Substitutions in a minibinder against an Hfq-related protein

The target is an Hfq-related domain-containing protein from Cyanobacteriota.

Target sequence: MGSSWEWRPGDLDTSQPGVRQIQAWIREQLPLSVQLLNGSSVTGRPLWVDACFLALESEPGTPSLLINRDAIAMLRPLA

Starting binder: SEEEEIRRNARLAARAIRRLRREGEPGAIILFPNSTVILDANGEISVPSPDEERADRILALVEEFLAEEQ

Predicted starting complex, target first:
């Protein structure tokens, strides 16, 4: 059956284990390493997550990073 | 298709920018698999890319979606 389920931006499914893990890292302000599909990596403290984006606080004096979750190849805590 | 991806990501970027502006954030770098959209501290939007035509298309779409008040 090739039915598609409707997805709405902003509807974060908190029942998913991966989402809960990210939310825990946000609460702990645990710095993350984000490996992107283009081969590069970024690091920062997670600020928030929604259905579409993971927001990171990068270095002081630099803009926040809003990473489309489809761009993430791997996500792990730095420490 | 590439056009569908560009339109979807431009819509998502526009929504992210509305959120940033509503929250008073001074700017952000918005990363997608194959593109980047920047909201600078002056509130100006840019799309850095070596593919100027693709970048202009993305920027035009982001601005179009921002103009669509919902």
């Amino acid at each position: 059956m090739g039915s598609s389920w409707e997805w709405r931006p902003g509807d974060l499914d908190t029942s998913q284990p991966g989402v809960r893990q990210i939310q825990a890292w946000i609460r702990e302000q645990l710095p993350l390493s984000v490996q992107l599909l283009n081969g590069s990596s970024v690091t920062g403290r997670p600020l928030w997550v929604d259905a579409c984006f993971l927001a990171l606080e990068s270095e002081p004096g630099t803009p926040s990073l809003l990473i489309n979750r489809d761009a993430i190849a791997m996500l792990r805590p730095l420490a | 298709s590439e056009e569908e991806e560009i339109r979807r990501n431009a819509r998502l970027a526009a929504r992210a920018i509305r959120r940033l502006r509503r929250e008073g954030e001074p700017g952000a770098i918005i990363l997608f698999p194959n593109s980047t959209v920047i909201l600078d501290a002056n509130g100006e939007i840019s799309v850095p890319s070596p593919d100027e035509e693709r970048a202009d298309r993305i920027l035009a779409l982001v601005e179009e979606f921002l103009a669509e008040e919902q």

All structures and effects on binding described here are computational predictions, not measurements.

What does G27N, in the binder's first strand, do to the starting design?

Prediction: The modelled interface improves. Glycine only grazes target P63 and S64, whereas asparagine rests against P63 and forms a backbone hydrogen bond with S64, probably extending the pairing between binder and target strands. Although binder R8 loses its salt bridge to target D70, this variant becomes the baseline, the design on which further substitutions are made and judged.

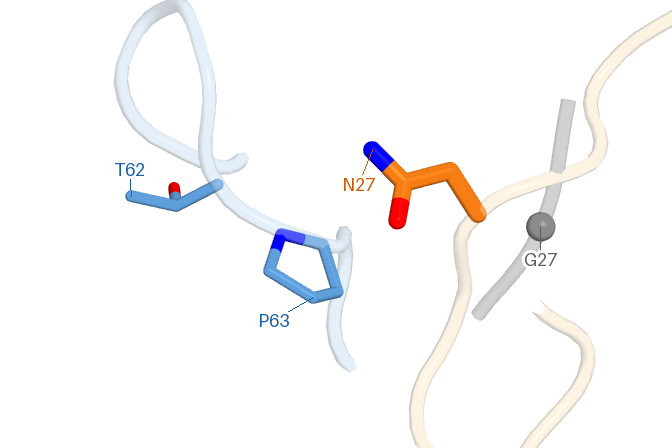
G27N beside target T62 and P63, with the old side chain gray, the new one orange and target residues blue. Only one of the repeated predictions is pictured each time, with dashes for its possible hydrogen bonds; the text counts only contacts that most of the models share.

How does R15M, in the binder's first helix, fare?

Prediction: It is tolerated, with no clear gain. Arginine brushes target W7 and methionine lies against target P9, a contact that seems to add little. The baseline keeps R15.

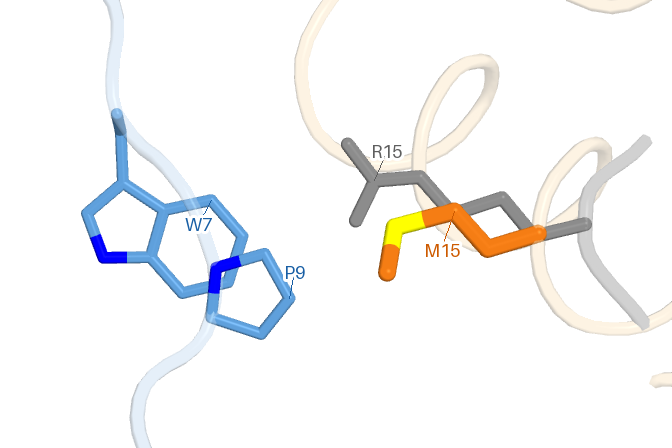
R15M with target W7 and P9.

What follows from A28V in the binder's first strand?

Prediction: The calculation favors it. Alanine scarcely reaches target P63, S64 and L66, while valine settles against S64 and L66, its branched side chain presumably filling spare room. Binder L20 loses contact with target L66, but V28 is carried forward.

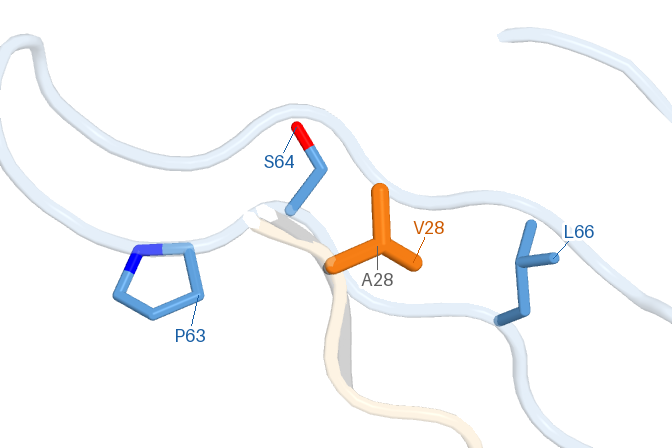
A28V with target P63, S64 and L66.

What happens with P33Y, in the loop after that strand?

Prediction: A loss is predicted. Proline sits against the target's helical residues D70 and A71. Tyrosine contacts target L37 instead, suggesting that its large ring does not fit where proline did. P33 stays.

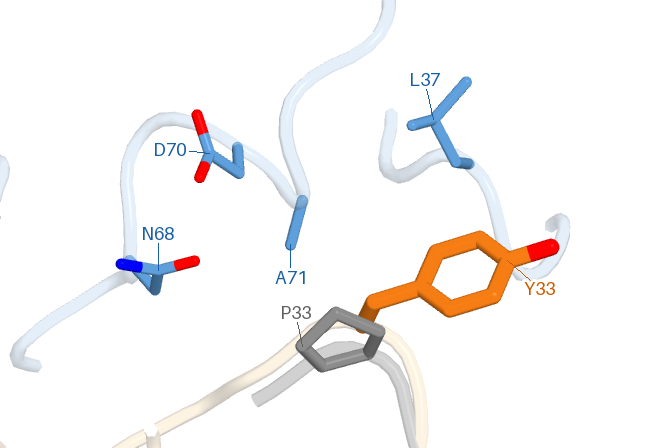
P33Y with target L37, N68, D70 and A71.

How does E23Q/L31I, changing the binder's first helix and first strand, compare with the baseline?

Prediction: The pair is predicted to be advantageous. Isoleucine keeps leucine's backbone hydrogen bonds to target L66 and N68 and its contact with I67, and also reaches target L36. Binder residue 23 has no lasting target contact in either form. The added nonpolar packing is a plausible cause, though neither substitution is tested alone. Both join the baseline.

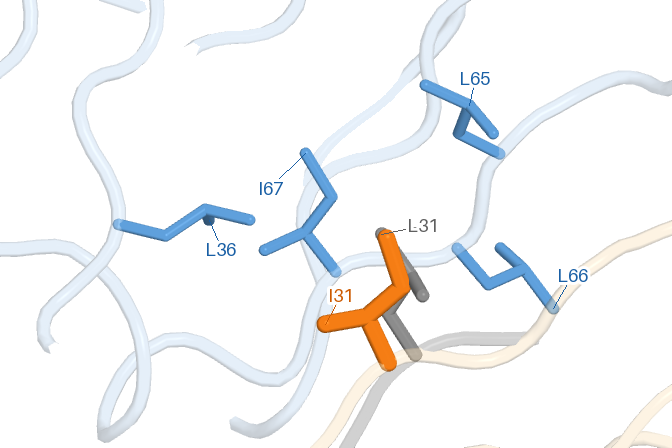
L31I with target L36, L65, L66 and I67.

What is the effect of I29L/P33A, in the binder's strand and following loop?

Prediction: The modelled interface is about as good as before. Leucine preserves the packing against target P63 and L65 and the backbone hydrogen bonds to S64 and L66. Alanine retains target A71 but not D70, and binder I31 loses target L36. Neither substitution is kept.

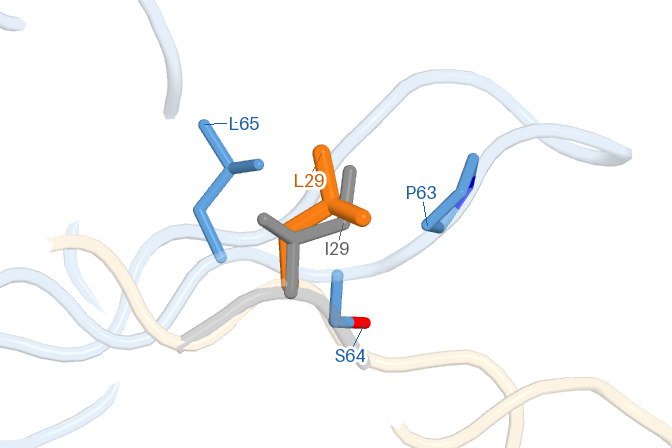
I29L with target P63, S64 and L65.

What does N27G, restoring the binder's original glycine, do at this stage?

Prediction: The modelled interface deteriorates. The packing against target P63 and the backbone hydrogen bond to S64 fade to glancing contacts, and binder A16 loses target F53. Flexible glycine may hold this end of the strand less steadily. N27 remains.

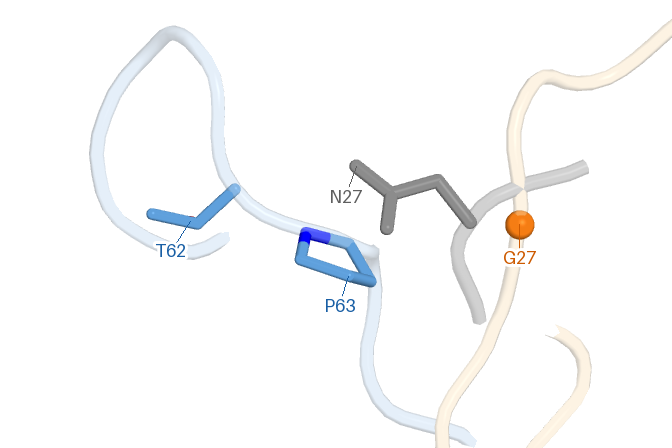
N27G with target T62 and P63.

How does the calculation treat F32L, at the other end of the binder's strand?

Prediction: It is disfavored. Phenylalanine touches both target F53 and N68, while the smaller leucine holds only F53. Binder I30 also loses target L66. New contacts from binder R15, L20 and P33 to target C52, L66 and N68, respectively, apparently do not compensate, and F32 is retained.

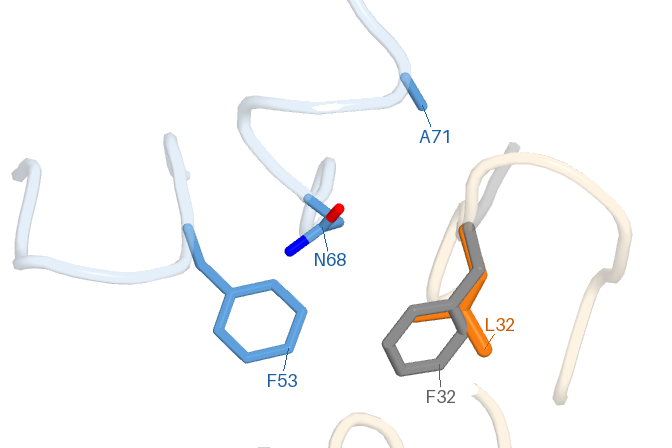
F32L with target F53, N68 and A71.

What comes of N27L/P33S, in the binder's strand and loop?

Prediction: There is a large predicted loss. Leucine keeps the contact with target P63 and the backbone hydrogen bond to S64, while serine keeps target A71 and gives up D70. The tolerated variant containing P33A also gives up D70, so the contacts do not explain this result, and neither substitution can be singled out. The baseline stands.

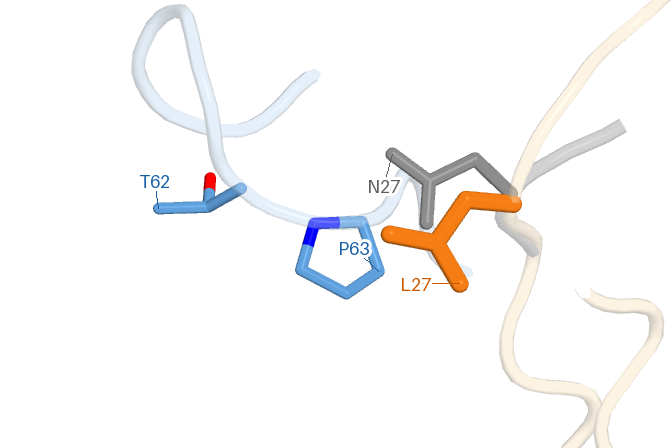
N27L with target T62 and P63.

What if I29N puts a polar side chain in the middle of the binder's strand?

Prediction: It is predicted to be tolerated. Asparagine loses target L65, and binder I31 loses target L36, but the contact with target P63 and the backbone hydrogen bonds to S64 and L66 persist. Position 29 seems to contribute mostly through its backbone. The baseline keeps isoleucine.

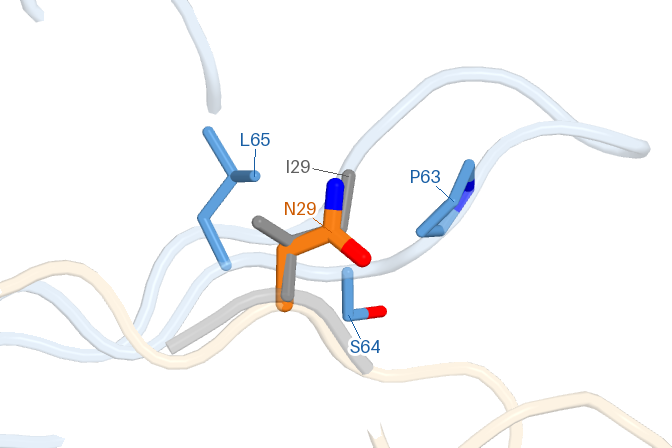
I29N with target P63, S64 and L65.

How does R15S, shortening a side chain on the binder's first helix, turn out?

Prediction: The calculation finds it roughly neutral. In this baseline, neither arginine nor serine engages the target consistently, which may explain why length and charge matter little here. The substitution is not adopted.

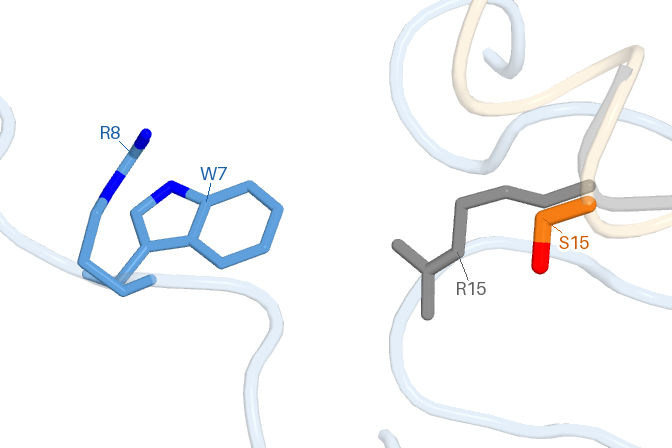
R15S with target W7 and R8.

What does F32I do in the binder's strand?

Prediction: It is strongly disfavored. Isoleucine keeps target N68 but loses F53, and binder V28 loses target S64, although binder L20 and P33 gain target L66 and N68, respectively. Leucine, which retains F53, costs less, suggesting that packing against this aromatic ring is the more important role of binder residue 32. F32 stays.

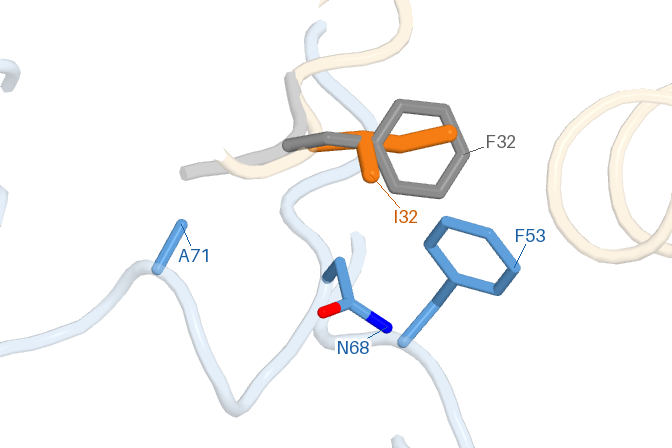
F32I with target F53, N68 and A71.

How does the loop substitution P33Y fare now that the baseline includes E23Q/L31I?

Prediction: It is again predicted to be damaging. Tyrosine trades target D70 and A71 for L37, and this time binder I31 also loses target L36. The bulky ring appears to suit neither background, so proline remains.

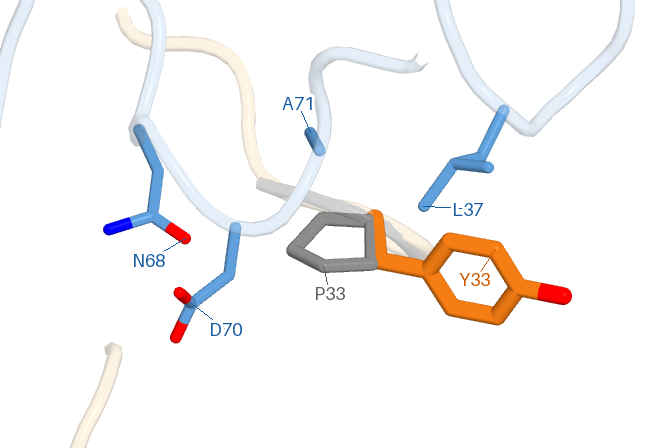
P33Y with target L37, N68, D70 and A71.

What happens when F32R brings a charge into the binder's strand?

Prediction: The modelled interface deteriorates sharply. Phenylalanine lies against target F53 and N68, but the arginine variant cannot be placed reliably, so its contacts are unknown. A flexible, charged side chain is plausibly a poor replacement for a nonpolar ring here. The baseline is unchanged.

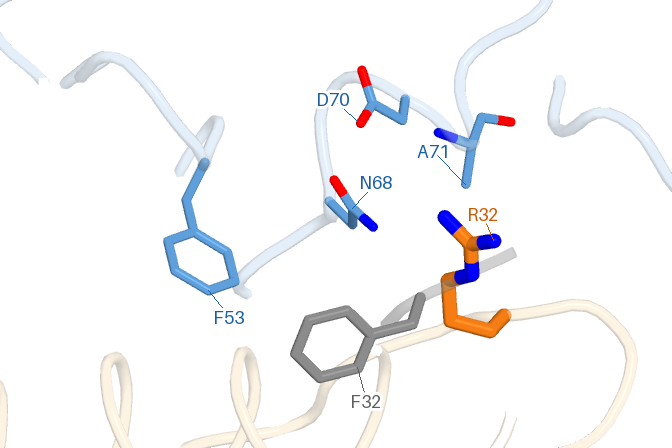
F32R with target F53, N68, D70 and A71.

What is the outcome of A16G/F32V, in the binder's first helix and strand?

Prediction: The pair is predicted to be very damaging. Alanine's contact with target F53 dwindles to glycine's faint touch on F53 and L66. Valine keeps target N68 but loses F53, as does binder I30. Binder R15, L20 and V28 gain target C52, L66 and L65, respectively. Uncovering F53 probably outweighs these additions, though each substitution's share is unknown. Neither is kept.

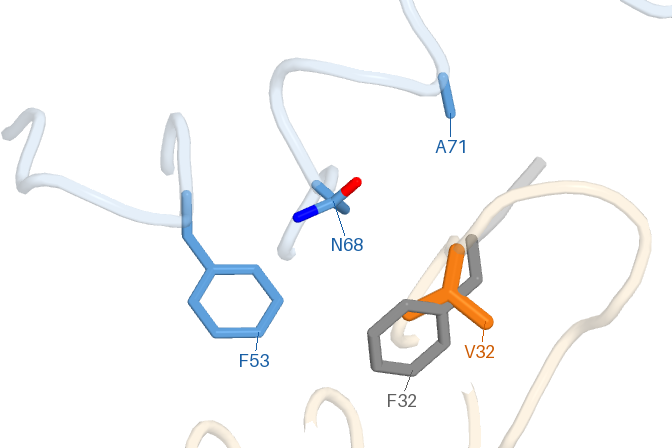
F32V with target F53, N68 and A71.

How does L12R/A16S, with both substitutions in the binder's first helix, compare?

Prediction: The calculation gives a large loss. Arginine still lies against target C52 and F53, as leucine does, while serine only skims F53 and L66 in place of alanine's firmer contact with F53. Charge and polarity may be unwelcome on this nonpolar patch, but the two effects cannot be separated. The baseline keeps L12 and A16.

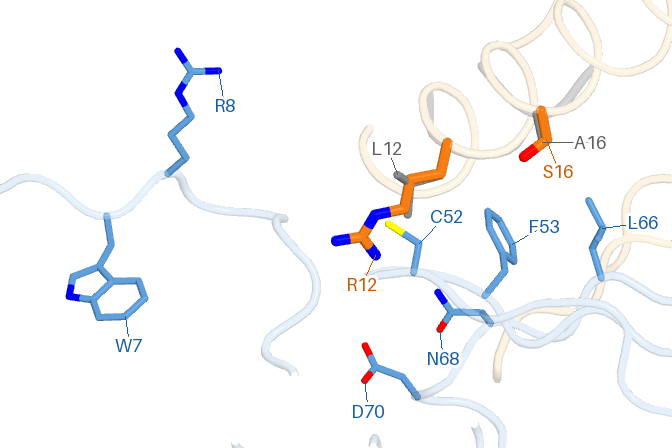
L12R/A16S with target W7, R8, C52, F53, L66, N68 and D70.

The best design overall carries E23Q/G27N/A28V/L31I. The calculation strongly favors it over the starting binder and models its interface with confidence.

Final binder: SEEEEIRRNARLAARAIRRLRRQGEPNVIIIFPNSTVILDANGEISVPSPDEERADRILALVEEFLAEEQ

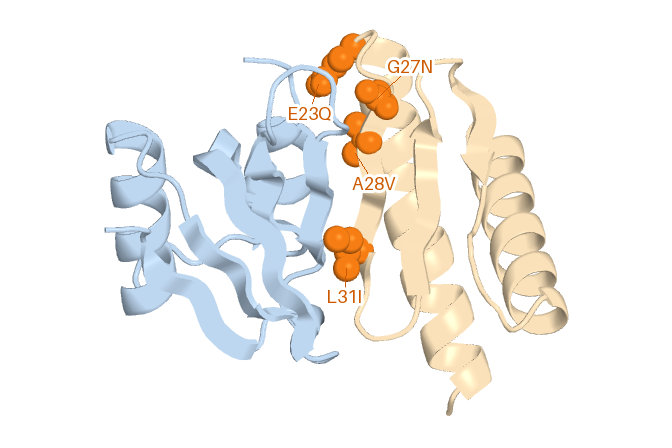
The whole final complex, with the target pale blue, the binder pale orange and the side chains of E23Q/G27N/A28V/L31I as orange spheres.

Against this target, the predictions favor a binder strand whose residues 27, 29 and 31 form backbone hydrogen bonds with target S64, L66 and N68. Along that strand they prefer asparagine to glycine at 27 and valine to alanine at 28. Isoleucine at 31, favored together with Q23, packs against target L36 and I67. They also favor nonpolar cover for target F53, supplied by binder L12, A16, I30 and F32, with phenylalanine preferred to every replacement tried at 32. Compact proline at binder position 33 suits target D70 and A71, while binder positions 15 and 29 accept varied side chains. In the binder, the predictions argue against glycine at 27, aliphatic or charged replacements at 32, tyrosine at 33, and the pairs N27L/P33S, A16G/F32V and L12R/A16S.